User: My target is a bacterial quercetin dioxygenase-like cupin family protein: MPVVHGSTAPVFDLPNATFTGLASPSRGAKETCVWRTHVKPGAEPDEHSFDREEVVLAISGRAVALLDGVRHEIAAGDAVVIPAGTSFGLGNPYDEPFEAVAVLPVGATARMADGTTLVPAPAR

The starting antibody Fv is: VH: QITLKESGPTLVKPTQTLTLTCTVSGFSLSKYDINWIRQPPGKALEWLGVIEEDGDTHYNAAFMSRLTITKDNSKNQVVLTMNNMDPVDTATYYCARAPNMFGFRTIDYWGQGTLVTVSS VL: DIQMTQSPSSLSASVGDRVTITCKASQDIDDKLAWYQQKPGKAPKLLIYDAEFRFTGVPDRFSGSGYGTDFTFTISSLQPEDIATYFCQQNYGYPYTFGQGTKLEIK

Here is the predicted structure of the unmutated complex.
């Protein structure tokens, strides 16, 4: 499937965020996963790590990225490169929504703060 | 490190109210759903209800008139209250967590369960 | 409510055998199906989530597949410690519902 239309792409609602699944194995991608992330105002960072490199491209709004506990302010047009094994959390302490695109290799596995691992739903 | 532990009475008389407490450790109740499930002896599992990370509750319609689930995030406790118990409610009662991260909502860790017997 | 029909209800196999258990949902549940192992007197343990993904620490002899209404759970090479009852469970919608279980025994 060469085109995944965002208007019909699957949406995964979370308490403080929404993911929209774009490129993934179930949607025709073999090497690279891509999903959109919408982060509500006031969202706290939810720290996790991936066993592969992640890139987050900020599209609109502002957010705070925690990388191994170090705070980085990010804004529209910025990219965050998160190395494999790096603890990462994305929060929105501001009063506007934050929109970004997440990019990961197919098969990347998240490790949550409690040590459990999973493949993100938008990456499947 | 992730644990859930059910506590409360093991014997209840018919018509009495059951109160069970689920005490959790190794994770935050503000980030995980807590489900209550029971298993009558020798029978299939029955889902009773859930309290979600934000405090919203959903109950199985078969039980919703008698069932209340509450929580206190600061105490790491979730409480199941079930009114008007009957001998058919004899079962092992479990609390179990489900994350709500990355679109993952599967029940992943269960408590050991507590057998509640309802008899005169 | 979404009904989960599991088969077979019991199964006897030898160590090293390939074991297959199926679960059918009464409606389309996408990939929102989990497989659990329950040993006598113990709580269920999660093996497979979202139809095909192994949970933390689960041996790779356990696998799952399916989408929509028809789901399969496989043990590629049965081990003695795999004696248990296996359940499927849907988390597509409330109320969550479980299969009746498959009791697996070693010949």
């Amino acid at each position: 499937m060469p085109v995944v239309h965002g208007s019909t792409a699957p949406v995964f609602d979370l308490p403080n965020a929404t993911f929209t699944g774009l490129a993934s194995p179930s949607r025709g991608a073999k090497e690279t996963c891509v999903w959109r992330t919408h982060v509500k105002p006031g969202a706290e960072p939810d720290e996790h790590s991936f066993d592969r490199e992640e890139v987050v491209l900020a599209i609109s709004g502002r957010a705070v990225a925690l990388l191994d506990g170090v705070r980085h302010e990010i804004a529209a047009g910025d990219a965050v490169v998160i190395p494999a094994g790096t603890s990462f959390g994305l929060g929105n302490p501001y009063d506007e929504p934050f929109e970004a695109v997440a990019v990961l290799p197919v098969g990347a596995t998240a490790r949550m703060a409690d040590g459990t691992t999973l493949v993100p739903a938008p990456a499947r | 490190q992730i644990t859930l532990k059910e506590s409360g009475p093991t014997l209840v008389k018919p018509t009495q109210t059951l109160t069970l407490t689920c005490t959790v450790s190794g994770f935050s109740l503000s980030k995980y759903d807590i489900n209550w499930i029971r298993q009558p002896p020798g029978k299939a599992l029955e889902w009773l209800g859930v309290i979600e990370e934000d405090g919203d509750t959903h109950y199985n319609a078969a039980f919703m008139s008698r069932l209340t689930i509450t929580k206190d995030n600061s105490k790491n406790q979730v409480v199941l209250t079930m009114n008007n118990m009957d001998p058919v409610d004899t079962a092992t009662y479990y609390c179990a967590r489900a994350p709500n991260m990355f679109g993952f909502r599967t029940i992943d860790y269960w408590g050991q369960g507590t057998l509640v017997t309802v008899s005169s | 409510d979404i009904q989960m029909t599991q088969s077979p209800s019991s199964l006897s196999a030898s160590v090293g055998d390939r074991v297959t258990i199926t679960c059918k949902a009464s409606q389309d549940i996408d990939d929102k199906l989990a497989w659990y192992q329950q040993k006598p007197g113990k709580a269920p343990k999660l093996l497979i989530y979202d139809a095909e993904f192994r949970f933390t620490g689960v041996p790779d002899r356990f696998s799952g597949s399916g989408y929509g209404t028809d789901f399969t759970f496989t043990i590629s090479s049965l081990q003695p410690e795999d004696i248990a009852t296996y359940f499927c469970q849907q988390n597509y919608g409330y109320p969550y519902t479980f299969g009746q279980g498959t009791k697996l025994e070693i010949k």

Where does it sit?

Advisor: Every verdict on binding here comes from a predicted score for the interface, and the structures too are computed rather than measured. Numbering is sequential along each chain.

Heavy-chain F102, in CDR-H3, sits in a pocket formed by target F19, H48, F50, A110, M112, L118 and P120, and its backbone hydrogen-bonds to that of target A121. Heavy-chain K31 and R97 form salt bridges with target D46 and D114, respectively. The light chain lies along target T117 to R124.

User: What does heavy-chain F102→Y do?

Advisor: It gives a poorer predicted binder, so the starting design remains the reference, meaning the best so far. Tyrosine gains a hydrogen bond to target H48 and a contact with W35, but loses A110, M112 and L118. Burying a hydroxyl in this largely nonpolar pocket may cost more than the bond repays.

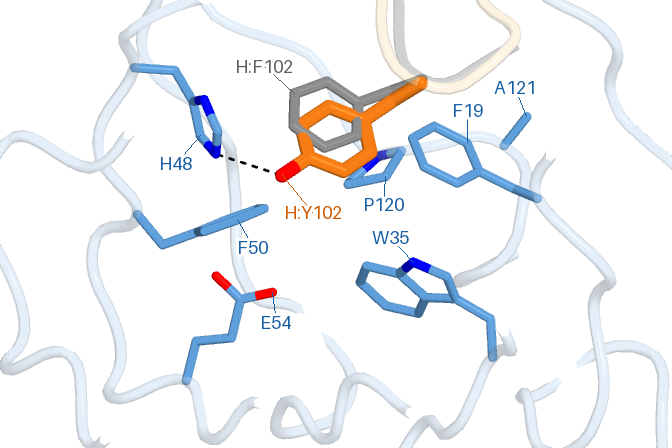
Heavy-chain F102→Y, with the old side chain gray, the new one orange, and target residues including F19, W35 and H48 blue. Here and below, any dashes link polar atoms that lie close in one sampled model; the text counts only contacts that most of the models share.

User: And next door, heavy-chain M101→Y?

Advisor: This is predicted to bind better and becomes the reference. Methionine touches target M112, while tyrosine also reaches L118, perhaps covering that hydrophobic patch more fully. Light-chain F55 replaces heavy-chain Y109 against target T116, and heavy-chain N100 leaves target P15.

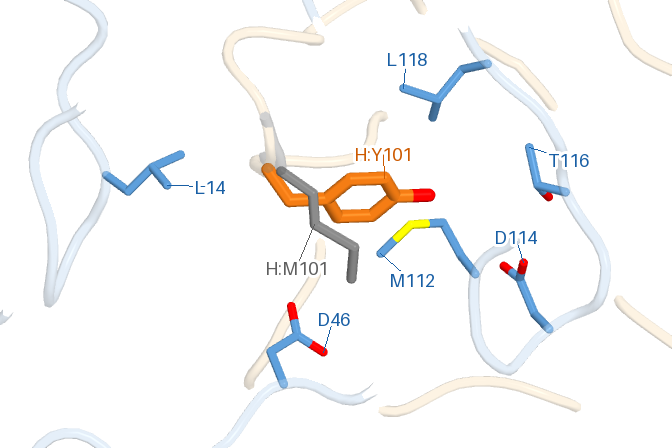
Heavy-chain M101→Y beside target M112 and L118.

User: How about heavy-chain F102→L?

Advisor: It is far inferior by the score and is dropped. Leucine keeps the backbone bond and touches target F19, M112, L118 and P120, but loses H48 and F50. A smaller, branched side chain seems unable to replace a flat ring against those aromatic residues.

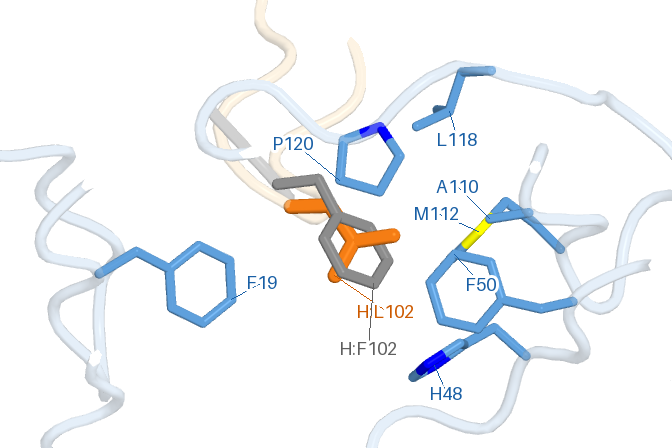
Heavy-chain F102→L among target F19, H48 and F50.

User: What happens with heavy-chain E53→Y/F104→V?

Advisor: The pair is predicted to be helpful, and both mutations carry forward. In CDR-H2, tyrosine rests on target P15 as glutamate does, while in CDR-H3 valine only grazes target L118, where phenylalanine packs. Heavy-chain N100 gains contact with target L14 and a hydrogen bond to the D13 backbone, and heavy-chain Y101 bonds to target D114. A ring may suit proline better than a carboxylate does, but neither mutation can be credited alone.

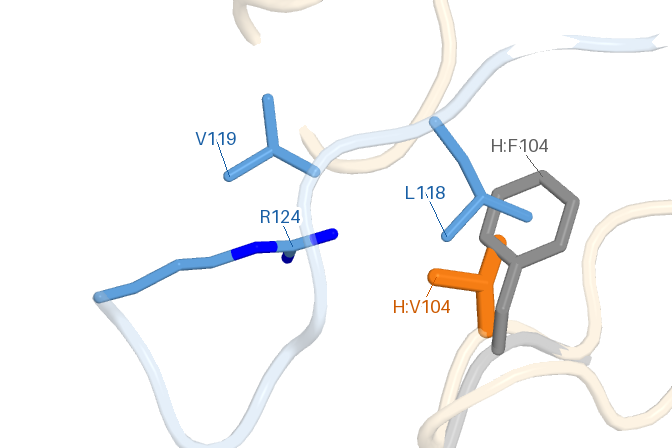
Heavy-chain F104→V near target L118, V119 and R124.

User: Does light-chain Y96→F matter?

Advisor: It is predicted to be harmless, and the reference stands. Neither ring at this CDR-L3 position makes lasting contact with the target.

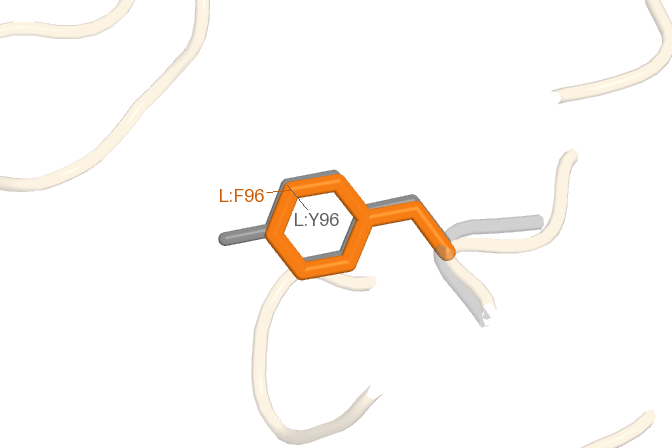
Light-chain Y96→F, with no target residue close enough to draw.

User: What about light-chain Y49→I, in the framework?

Advisor: That variant is predicted to bind worse, so tyrosine stays. Tyrosine lies against target L118 and hydrogen-bonds to the V119 backbone, whereas isoleucine merely brushes R124. It probably lacks the reach, and it has no hydroxyl to offer.

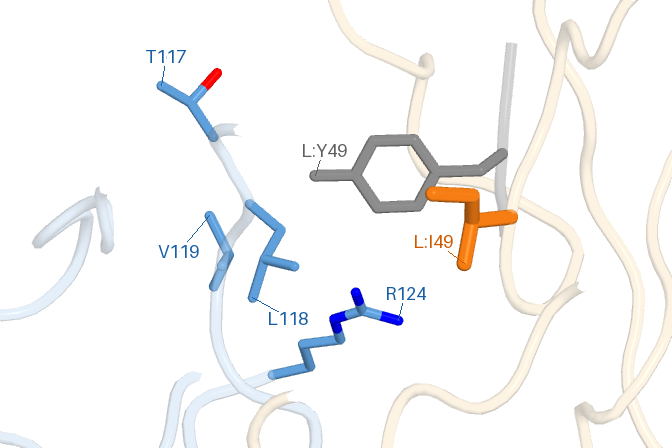
Light-chain Y49→I near target L118, V119 and R124.

User: And heavy-chain F102→N?

Advisor: It is a far poorer predicted binder and is discarded. The variant cannot be placed reliably, so its contacts are unknown. Small, polar asparagine presumably cannot fill the hydrophobic space that phenylalanine occupies.

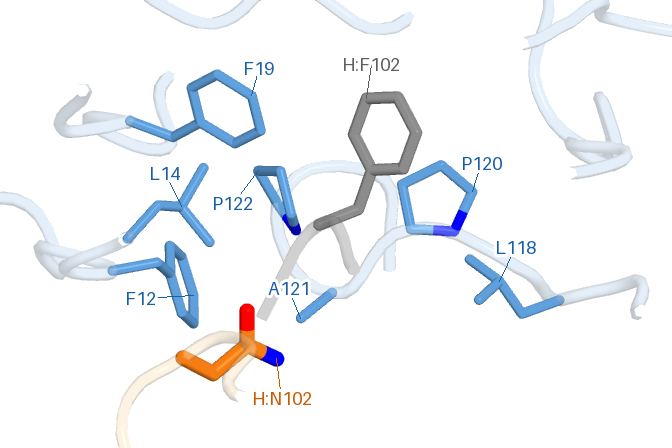
Heavy-chain F102→N laid onto the reference's pose, near target F19, L118 and P120.

User: How does heavy-chain F102→W compare?

Advisor: It is about level by the score, so the reference keeps phenylalanine. Tryptophan retains the backbone bond and the pocket contacts except target A110, although heavy-chain N100 and Y101 lose their hydrogen bonds. The pocket appears to accept a larger aromatic ring.

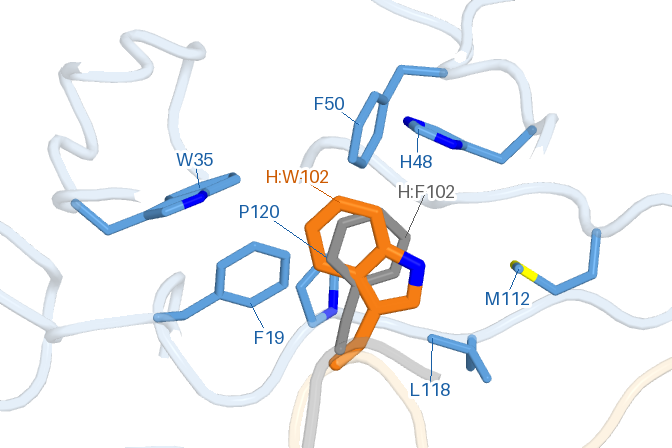
Heavy-chain F102→W among target F19, W35, H48 and F50.

User: What comes of heavy-chain P99→S?

Advisor: A better predicted binder, which becomes the reference. Neither residue makes steady contact with the target. Elsewhere, light-chain Y49 shifts its hydrogen bond from the backbone of target V119 to that of T117, and light-chain T56 loses a bond to target T117. These contacts don't explain the gain, though removing proline may let CDR-H3 settle differently.

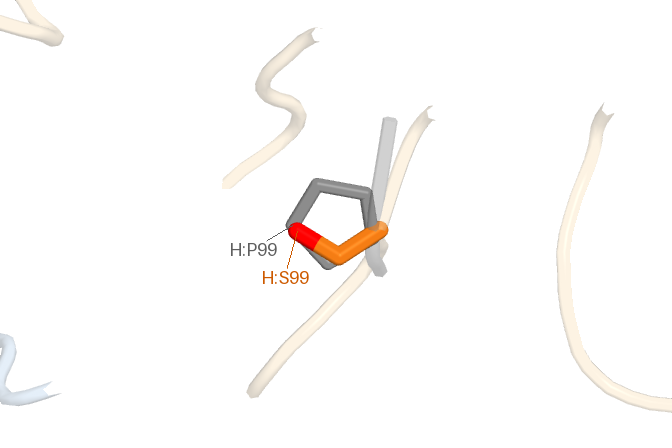
Heavy-chain P99→S, with no target residue within drawing range.

User: And its neighbour, heavy-chain A98→R?

Advisor: Predicted binding hardly moves, and alanine stays. Neither side chain engages the target, and heavy-chain K31 loses its salt bridge to target D46 without evident cost.

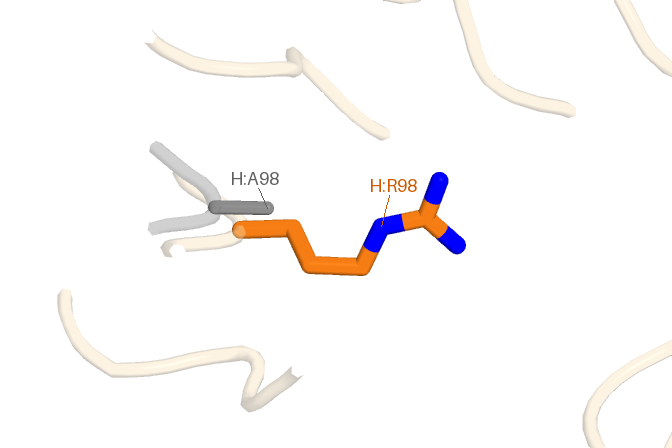
Heavy-chain A98→R, with no target residue near enough to show.

User: What does heavy-chain G103→W do?

Advisor: It is predicted to be very harmful, so glycine remains. Glycine skims target F12, L14 and A121, while tryptophan presses against F12, D13 and A121. Meanwhile, heavy-chain N100 loses its bond to target D13, and heavy-chain Y101 switches from target D114 to D46. The added bulk probably displaces the loop.

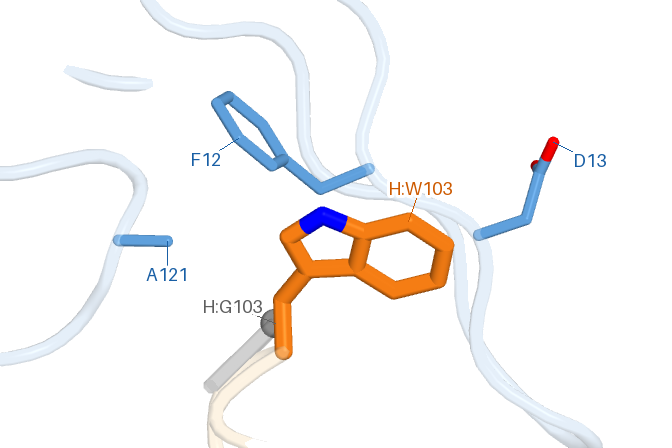
Heavy-chain G103→W beside target F12, D13 and A121.

User: How about a round with heavy-chain K31→M/F102→Y?

Advisor: The pair is inferior by the score, and neither mutation is kept. In CDR-H1, methionine trades the salt bridge with target D46 for contact with P15. Tyrosine again bonds to target H48 and loses M112. This resembles the result for tyrosine alone, leaving methionine's effect unclear.

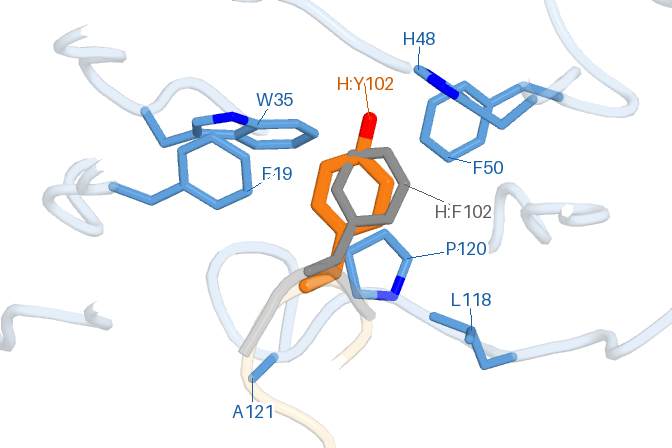
Heavy-chain F102→Y among target W35, H48 and F50.

User: And light-chain F55→G?

Advisor: The prediction is essentially unchanged, as is the reference. This CDR-L2 ring only grazes target T116, so little seems lost when glycine makes no contact.

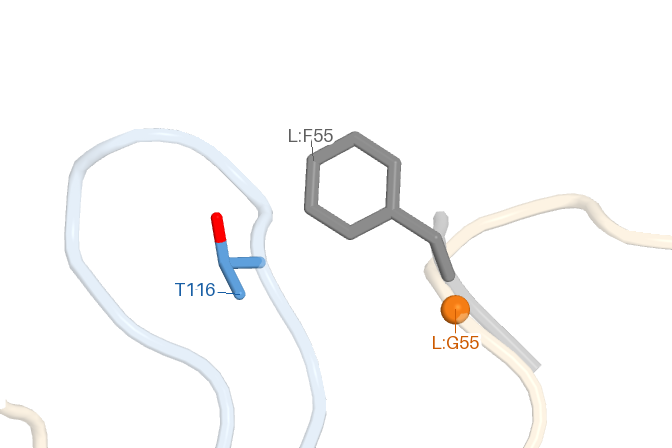
Light-chain F55→G near target T116.

User: What about light-chain D30→S?

Advisor: It is predicted to be neutral and is not adopted. This CDR-L1 position has no stable contact with the target as either aspartate or serine.

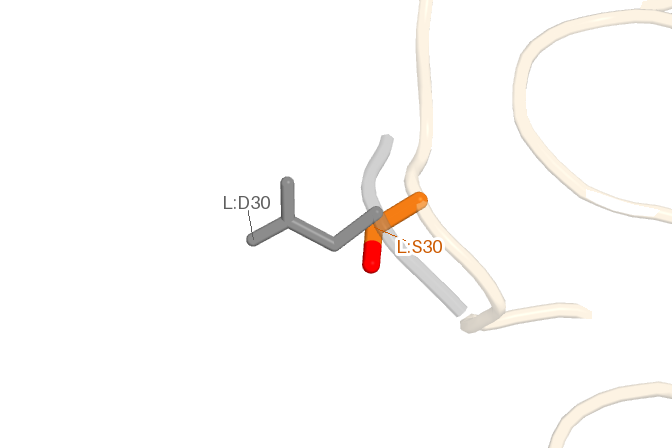
Light-chain D30→S, with no target residue close enough to appear.

User: How does heavy-chain Y101→V fare?

Advisor: It is predicted to bind about equally well, and tyrosine stays. Valine keeps target M112 but gives up D114, T116 and L118. Gains elsewhere, including heavy-chain Y109 against target T116, may compensate. Tyrosine's earlier advantage over methionine therefore may not come from reach alone.

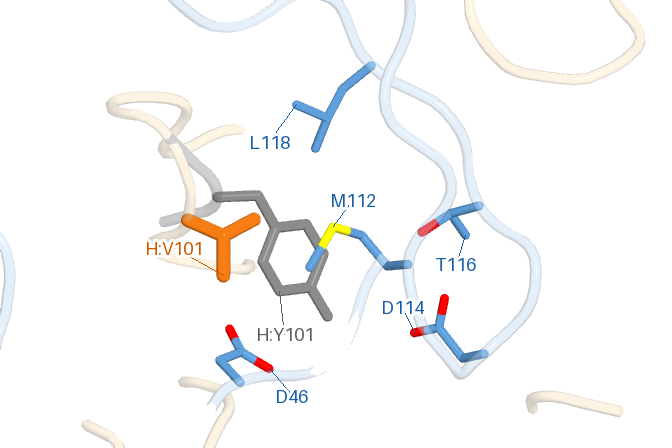
Heavy-chain Y101→V near target M112, D114, T116 and L118.

User: What happens with light-chain F53→Q?

Advisor: It is superior by the score and becomes the reference. Phenylalanine in CDR-L2 lies against target V119 and R124, whereas glutamine scarcely reaches R124. Light-chain T56 regains a hydrogen bond to target T117, light-chain Y49 loses its own, and heavy-chain F102 leaves target L118. A polar side chain may suit this charged edge, but the contacts give no clear explanation.

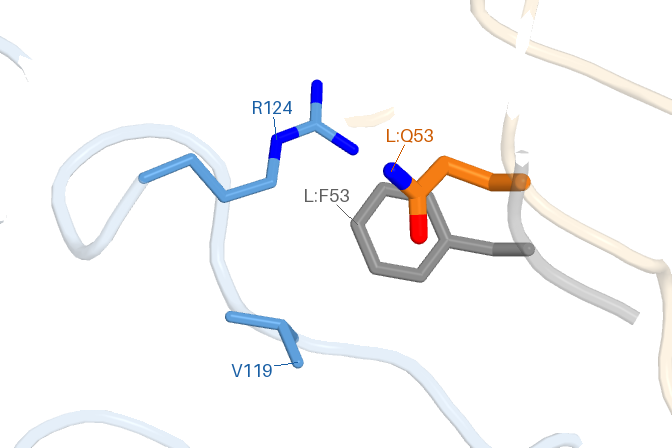
Light-chain F53→Q near target V119 and R124.

User: And heavy-chain F102→Y/light-chain D50→E?

Advisor: Together they are predicted to bind far worse, and both are dropped. Tyrosine bonds to target H48 and touches L118 but loses A110 and M112. Glutamate preserves aspartate's salt bridge to target R124, while heavy-chain Y101 loses target D114 and T116. The drop exceeds that for tyrosine alone, but the reference differs too, so glutamate's share is uncertain.

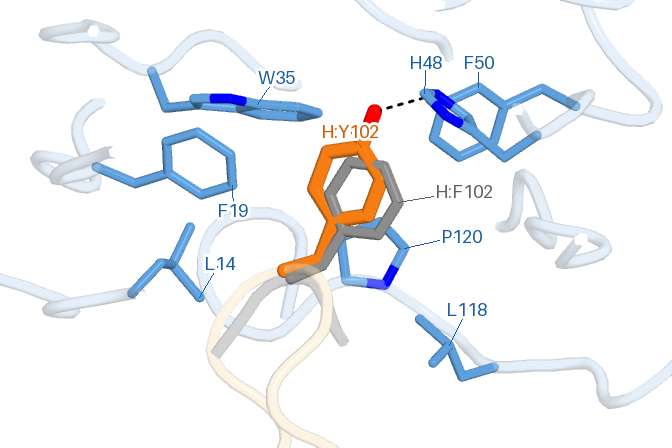
Heavy-chain F102→Y among target F19, H48, F50 and L118.

User: Which design comes out best overall?

Advisor: The one carrying heavy-chain E53→Y/P99→S/M101→Y/F104→V and light-chain F53→Q. It is a far better predicted binder than the start, with a confidently modelled interface.

Its sequence is: VH: QITLKESGPTLVKPTQTLTLTCTVSGFSLSKYDINWIRQPPGKALEWLGVIEYDGDTHYNAAFMSRLTITKDNSKNQVVLTMNNMDPVDTATYYCARASNYFGVRTIDYWGQGTLVTVSS VL: DIQMTQSPSSLSASVGDRVTITCKASQDIDDKLAWYQQKPGKAPKLLIYDAEQRFTGVPDRFSGSGYGTDFTFTISSLQPEDIATYFCQQNYGYPYTFGQGTKLEIK

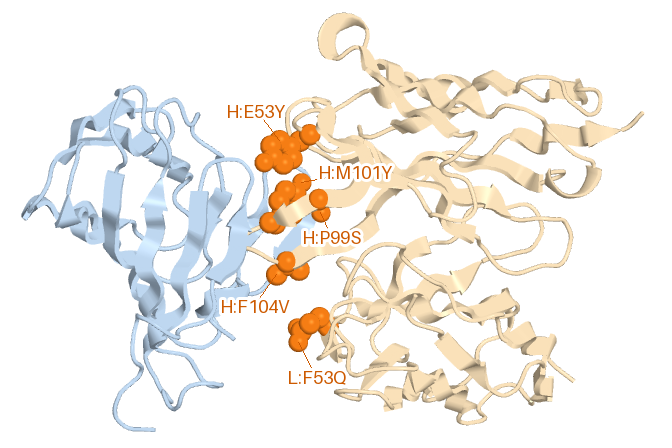
The whole final complex, with the target pale blue, the binder pale orange and the side chains that differ from the start as orange spheres.

User: So what does this target want from a binder?

Advisor: Above all, the predictions favor phenylalanine or tryptophan at heavy-chain 102, filling the pocket around target F19, W35, H48 and F50, with a backbone bond to A121. Beside it, they favor tyrosine or valine at heavy-chain 101 against target M112, glycine at heavy-chain 103 and serine over proline at 99. Heavy-chain Y53 on target P15 and heavy-chain V104 on target L118 are supported only as a pair.

Around that core, the best model keeps salt bridges from heavy-chain R97 to target D114 and from light-chain D50 to target R124, plus hydrogen bonds from light-chain T56 to target T117, though none is tested alone. Tyrosine is preferred at light-chain 49 and glutamine at light-chain 53.

The predictions argue against leucine, asparagine or tyrosine at heavy-chain 102, tryptophan's bulk at heavy-chain 103, and isoleucine at light-chain 49.